Client: The target is an HTH cro/C1-type domain-containing protein, or possibly one domain of it: MLLFRLSDARLFASMKYYRDEAFLQKFGEQLRNIRKGKGFSQEDLANECGLPPSQIGRMERGQLNTAISYLPLIAKILKVPVKQLIDFD

The starting minibinder is: SSAEENLEALIALRNILTNFEMRFTMQKLSELDAKGADTDSEEYKEAMAEIKANAEILDALEELIDEKAAQQ

A model of the two together, with the target as the first chain:
């Protein structure tokens, strides 16, 4: 079930949205700015989220499409609204 | 423009959320309800937490989409 869902989400995203790479790069920059402003290392944030140690760094470089359901947890740990994580131009 | 590209990406993300993530978590809850799972069980609590997380993300996405569309 989970493997089927993850496969479908990645396939769906890659087939529909050629600009997802640009969005993920901007998201990565936004996450980095907020994290640094709150004084978290990448490793500390990953540990607080229950994520592998390198995963925050990959997200910040636009290299990993993390499950969207992690956004509220990340926002909670960083003490920002969920909206702020994805509000960029 | 960058603003138009960001709006399209937010719409795409909302569609992925509603078509896949929310369907999966709602189906999971429905299966738990059908088998009479205890609402205090960890399995039930996890399903409810996922539903709540998805609702929070959807609220944020809808708000941003509306704001950015109004700026177009």
């Amino acid at each position: 079930m989970l493997l089927f869902r993850l496969s479908d989400a990645r396939l769906f995203a890659s087939m529909k949205y050629y600009r997802d790479e640009a969005f993920l790069q901007k998201f990565g920059e936004q996450l980095r700015n907020i994290r640094k402003g709150k004084g978290f290392s990448q490793e500390d944030l990953a540990n607080e989220c229950g994520l592998p140690p390198s995963q925050i760094g990959r997200m910040e470089r636009g290299q990993l499409n993390t499950a969207i359901s992690y956004l509220p947890l990340i926002a909670k740990i960083l003490k920002v609204p969920v909206k702020q994580l994805i509000d960029f131009d | 423009s960058s603003a138009e590209e960001n709006l399209e990406a937010l719409i795409a993300l909302r569609n992925i959320l509603t078509n896949f993530e929310m369907r999966f978590t709602m189906q999971k809850l429905s299966e738990l309800d059908a088998k009479g799972a205890d609402t205090d069980s960890e399995e039930y609590k996890e399903a409810m937490a996922e539903i709540k997380a998805n609702a929070e993300i959807l609220d944020a996405l809808e708000e941003l989409i509306d704001e950015k569309a109004a700026q177009q």

Consultant: None of these binders has been made or tested, so all structures and binding effects are predictions.

Client: What does the substitution E to T at position 21 do?

Consultant: The binder's E21 has no steady partner, and the modelled interface holds level, so the starting design remains the baseline. T21 only grazes target L6, while binder A9 and L13 pick up target Y18.

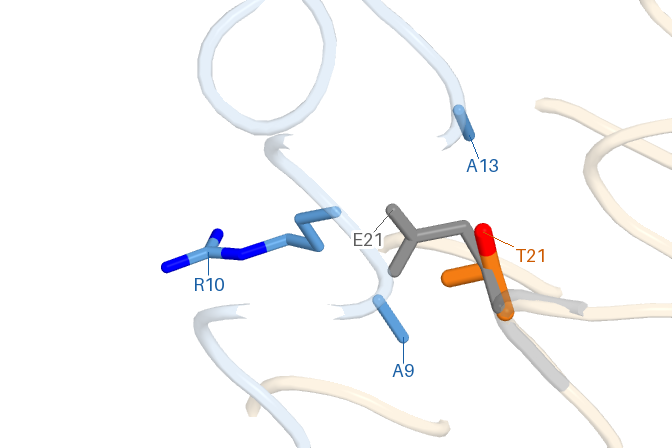
E to T at position 21 near target A9, R10 and A13, with the old binder laid onto the new pose (old side chain gray, new orange, target blue). Each close-up shows one of several predicted models, with close polar atoms joined by dashes; the text counts only contacts that most of the models share.

Client: How about N to Q at position 19 with E to K at position 56?

Consultant: N19 makes no lasting contact, and E56 rests on target P72. The pair is a predicted loss. Q19 stays free, K56 still meets P72, and the binder shifts, gaining contacts with target R10 and L6. These contacts don't explain the loss.

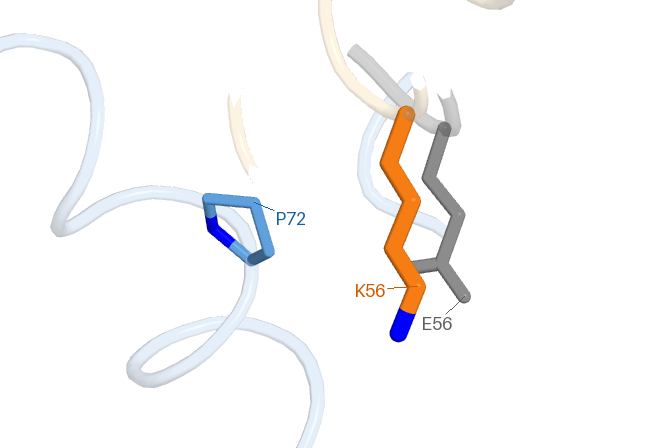
E to K at position 56, beside target P72.

Client: And N to L at position 54?

Consultant: N54, on the second helix, brushes target S69. The modelled interface improves, making this the baseline. L54 has no steady partner, the pose shifts, and binder I57 leaves S69. Leucine may favor the helix more than asparagine does, but the contacts offer no explanation.

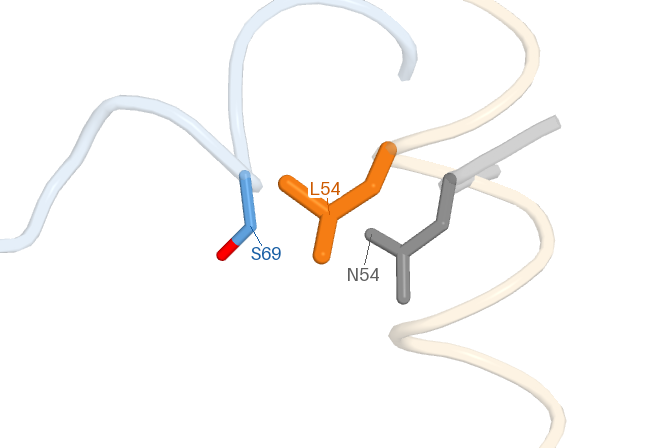
N to L at position 54, near target S69.

Client: What about L to F at position 13 with E to S at position 21?

Consultant: In this baseline, L13 lies against target Y17 and F23, and E21 forms a salt bridge with target R10. The step is computed to be unfavorable. The binder moves, F13 meets target Y18 and I68 instead, and S21 only skims the surface. The bulkier ring or the missing charge could be responsible.

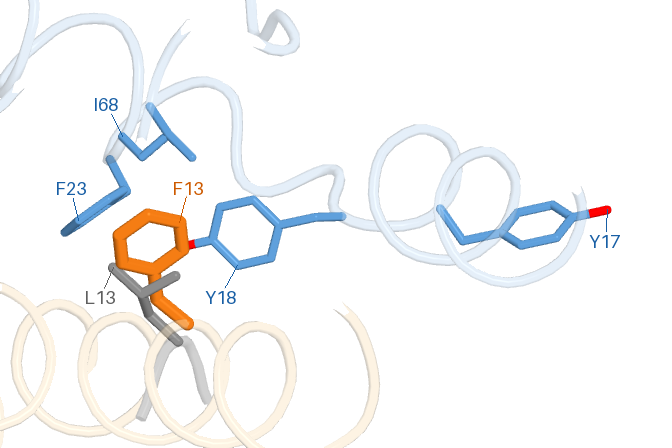
L to F at position 13, with target Y17, Y18, F23 and I68.

Client: Next is A to I at position 9 with A to G at position 12.

Consultant: A9 touches target F23, while A12 has no steady contact. This is a predicted gain, and both substitutions carry forward. In a shifted pose, I9 spans target A22, F23 and K26, though binder S2 loses K26 and binder L10 loses F23. G12 stays free, so isoleucine's wider nonpolar coverage is the likelier cause, but it isn't isolated.

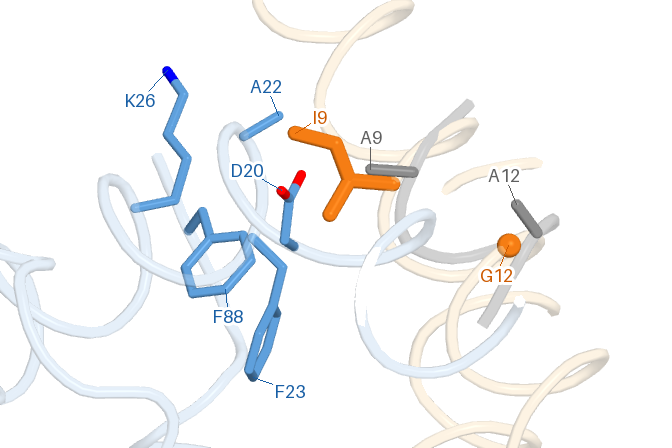
A to I at position 9 and A to G at position 12, with target D20, A22, F23, K26 and F88.

Client: Then G to V at position 12 with I to G at position 16?

Consultant: Neither old residue engages the target steadily. The pair is predicted to stabilize the complex and joins the baseline. V12 leans on target R19, the backbone of G16 hydrogen-bonds to that arginine, and binder E21 gains a salt bridge with target K16. Valine may support the arginine's stem while glycine makes room for its tip.

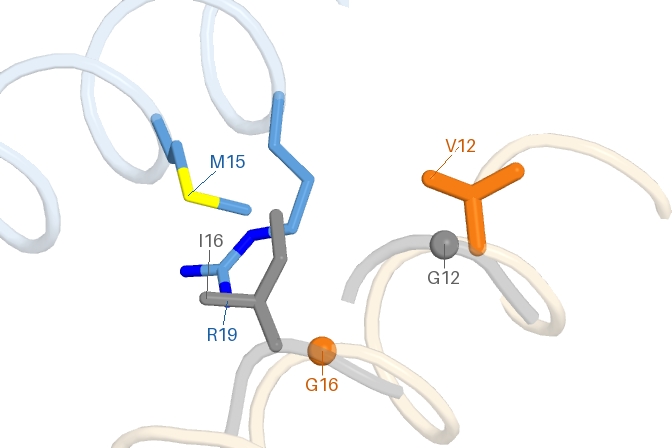
G to V at position 12 and I to G at position 16, with target M15 and R19.

Client: What happens with E to S at position 62?

Consultant: E62 has no target partner. The substitution is predicted to be harmless, but the baseline stands. S62 also stays clear of the target, which probably explains the indifference, although binder F20 loses target M15.

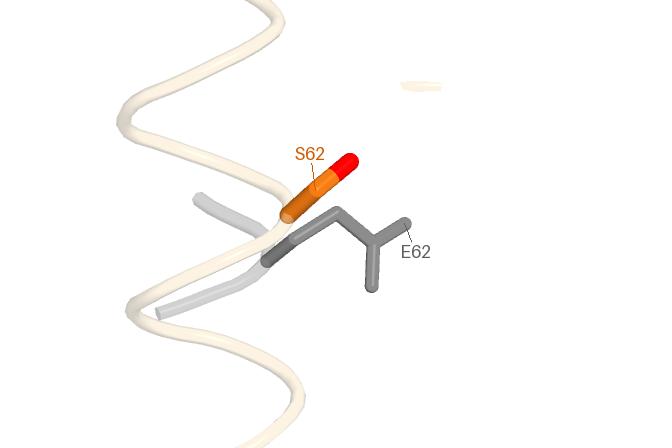
E to S at position 62, with no target residue close enough to draw.

Client: And N to Q at position 6 with F to Y at position 24?

Consultant: N6 hydrogen-bonds to target K26 and the backbone of target D89, while F24 grazes target F4. The modelled interface deteriorates. Q6 lies against target F88 and bonds to its backbone instead, and Y24 has no steady contact. The longer amide may fit less well, though the tyrosine could share the blame.

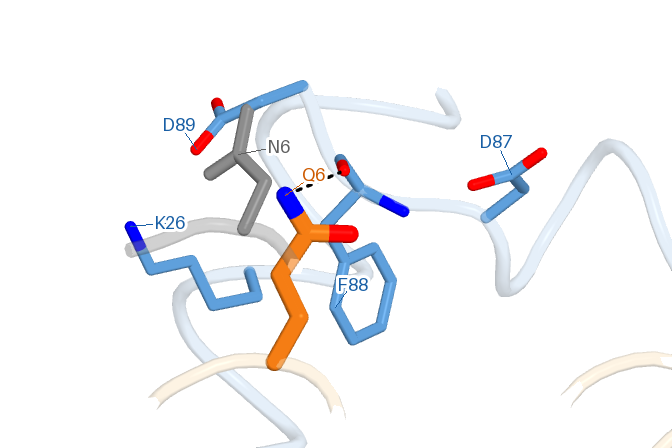
N to Q at position 6, with target K26, D87, F88 and D89.

Client: How does I to M at position 9 fare with E to S at position 21?

Consultant: I9 covers target A22, F23 and K26, and E21 now pairs with target K16 and R19. Together the substitutions are predicted to be harmful. M9 keeps the same partners, but S21 has none, and binder N6 and V12 lose K26 and R19 respectively. The missing salt bridges are a plausible cause, though methionine's flexibility may contribute.

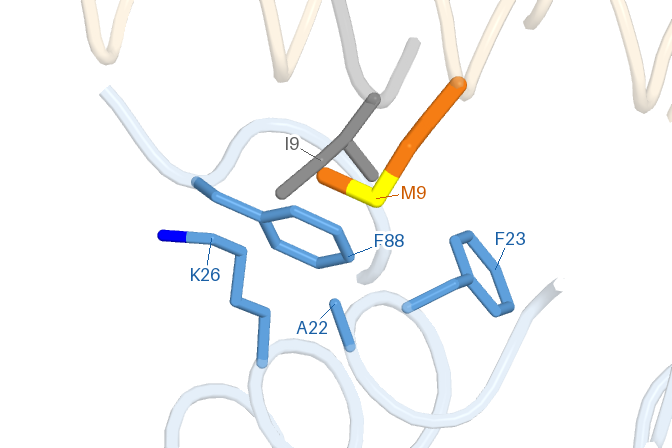
I to M at position 9, with target A22, F23, K26 and F88.

Client: What about A to Y at position 53?

Consultant: A53 sits against target P72. Tyrosine is predicted to destabilize the complex. It keeps P72 and adds target S69, yet the ring is probably too bulky for such a close approach.

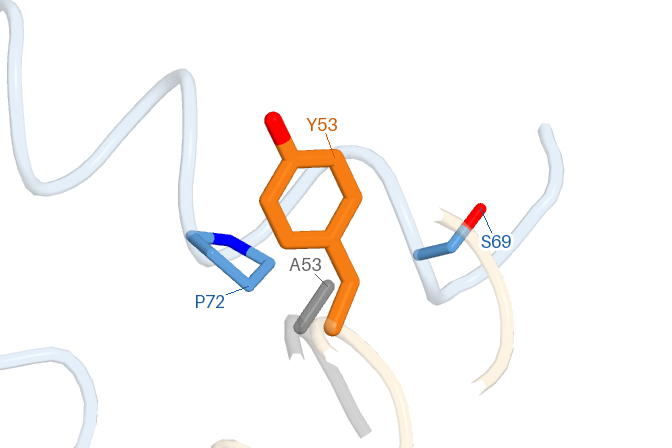
A to Y at position 53, with target S69 and P72.

Client: And N to H at position 6 with L to I at position 17?

Consultant: N6 has its hydrogen bonds to target K26 and D89, and L17 contacts target I68. The prediction is essentially unchanged, as is the baseline. H6 nestles against target K26, F88 and D89, I17 keeps I68, and the pose shifts, shedding some contacts along the first helix. Histidine's packing may make up for the lost hydrogen bonds.

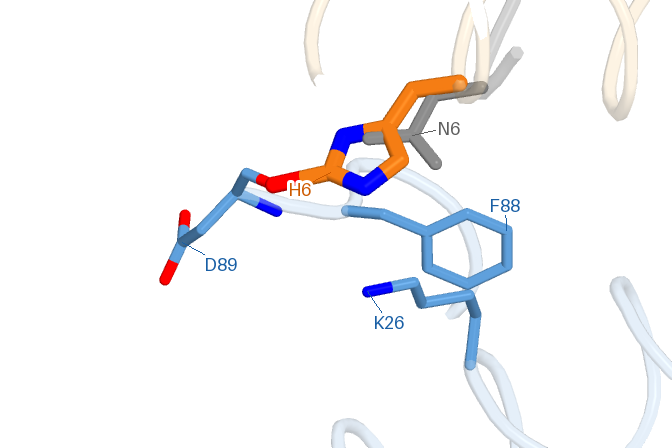
N to H at position 6, with target K26, F88 and D89.

Client: Now L to Q at position 17 with R to N at position 23?

Consultant: L17 rests on target I68, and R23 just reaches target M1. This step is computed to be neutral and isn't kept. In a shifted pose, Q17 meets target Y18 and hydrogen-bonds to the backbone of target T66, while N23 is free. Binder T18 takes over I68, and binder F20 changes partners, so gains and losses may cancel.

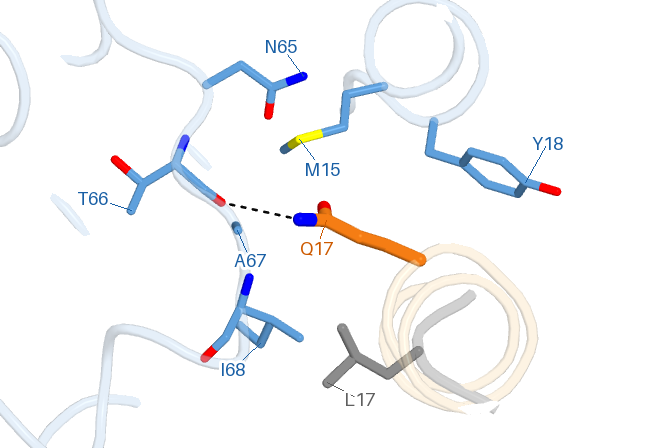
L to Q at position 17, with the old binder laid onto the new pose, near target M15, Y18, N65, T66, A67 and I68.

Client: What of I to A at position 9 with V to A at position 12?

Consultant: I9 spans target A22, F23 and K26, and V12 supports target R19. The result is a predicted loss. A9 keeps only F23, A12 has no steady partner, and as the binder shifts, its E21 loses R19. Alanine seems too short at one or both positions.

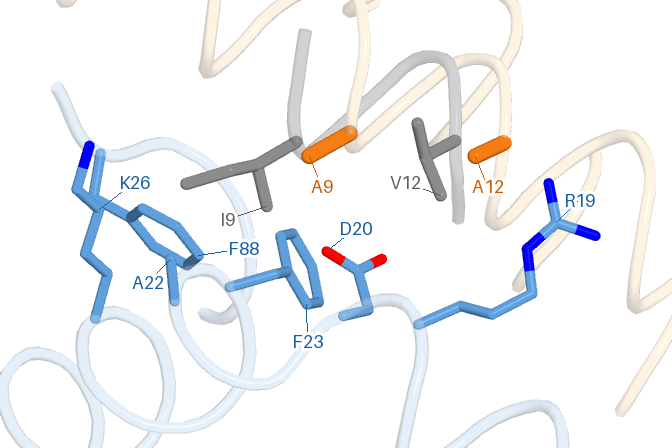
I to A at position 9 and V to A at position 12, with target R19, D20, A22, F23, K26 and F88.

Client: And Q to Y at position 27 with E to F at position 56?

Consultant: Q27 brushes target F4, and E56 lies on target P72. The modelled interface deteriorates sharply. Y27 finds no steady partner, while F56 reaches target V82 as well as P72. The first helix loses contacts with target F12, K16 and R19. A ring at 56 might disturb the seating, but neither substitution is isolated.

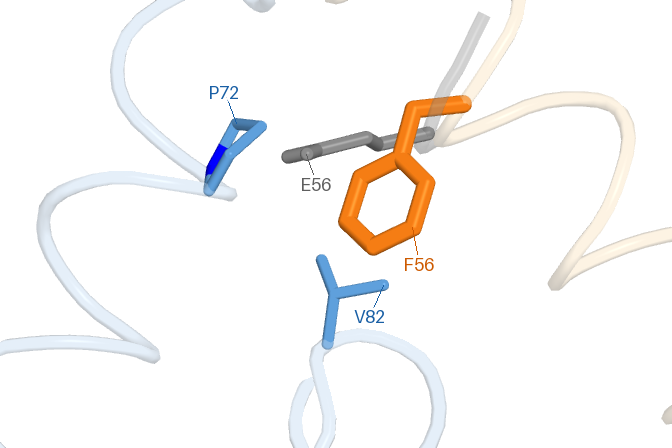
E to F at position 56, with target P72 and V82.

Client: How about I to F at position 57 with E to Y at position 63?

Consultant: I57 fits against target I68, L71 and P72, and E63 forms a salt bridge with target K83. The predicted loss is large. F57 trades P72 for target V82 and I86, Y63 touches K83 without the charge pairing, and binder E67 comes near the like-charged target D87. Crowding in the hydrophobic patch and poorer charge matching may both count.

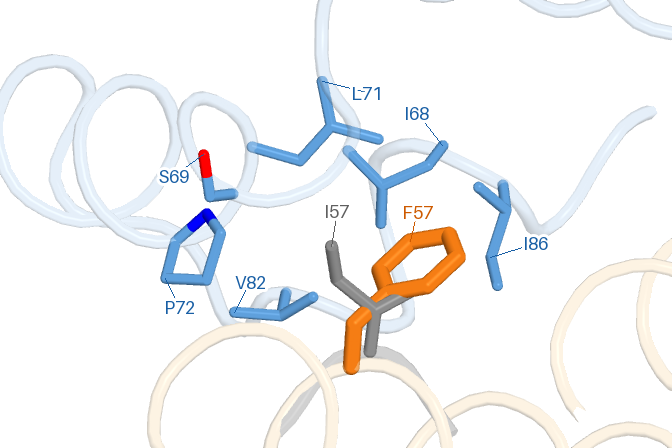
I to F at position 57, with target I68, S69, L71, P72, V82 and I86.

Client: What does F to Y at position 20 do?

Consultant: F20 lies against target F12 and M15. The substitution is predicted to be harmless, without displacing the baseline. Y20 keeps both partners, suggesting that the added hydroxyl matters little.

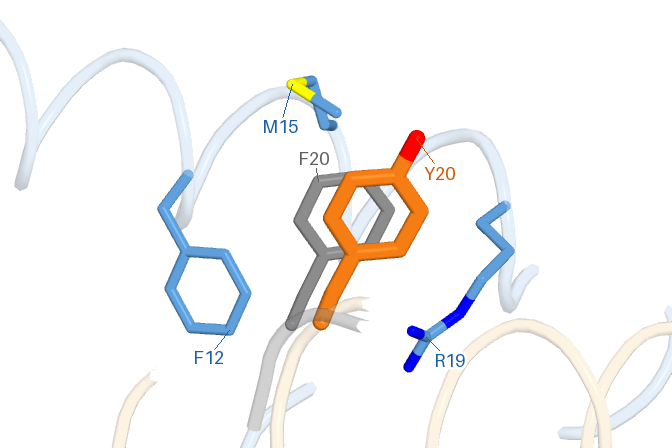
F to Y at position 20, with target F12, M15 and R19.

Client: And N to E at position 6?

Consultant: N6 hydrogen-bonds to target K26 and the D89 backbone. Glutamate is computed to be unfavorable. It touches target F88, loses those bonds and puts its negative charge near D89. Repulsion probably contributes, even though binder K68 gains a salt bridge with D89.

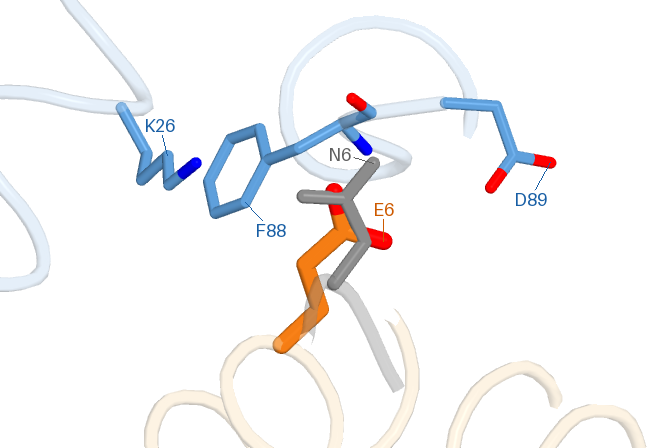
N to E at position 6, with target K26, F88 and D89.

Client: Which design comes out best overall?

Consultant: The baseline carrying I9, V12, G16 and L54, whose modelled interface is confident and greatly improved over the start: SSAEENLEILIVLRNGLTNFEMRFTMQKLSELDAKGADTDSEEYKEAMAEIKALAEILDALEELIDEKAAQQ

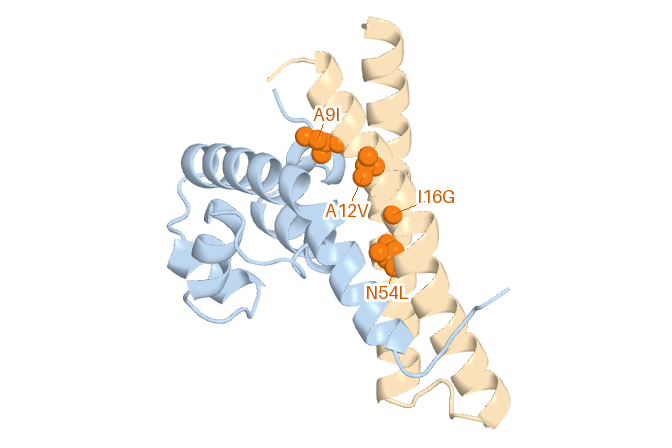
The whole final complex, with the target pale blue, the binder pale orange and side chains that differ from the start as orange spheres.

Client: So what does this target want from a binder?

Consultant: On the first helix, the predictions favor a branched hydrophobic residue at 9 against target A22, F23 and K26, and valine at 12 with glycine at 16 around target R19. They support leucine at 13 on target F23, an aromatic ring at 20 on target F12 and M15, and an acid at 21 for target K16 and R19. Position 6 suits asparagine, or possibly histidine, while 17 seems tolerant.

On the second helix, they favor a small residue at 53 against target P72, and leucine at 54 for unclear reasons. The best model keeps aliphatic residues at 57, 60, 61 and 64 along target I68, L71, V82 and I86, acids at 63 and 67 for target K83, and lysine at 68 for target D87, though most of these are never varied.

The predictions argue against an acid at 6 and a bulky ring at 53. Less certainly, because the evidence comes from paired substitutions, they also disfavor rings at 13, 56 and 57, alanine at 9 and 12, and removing the salt bridges at 21 and 63.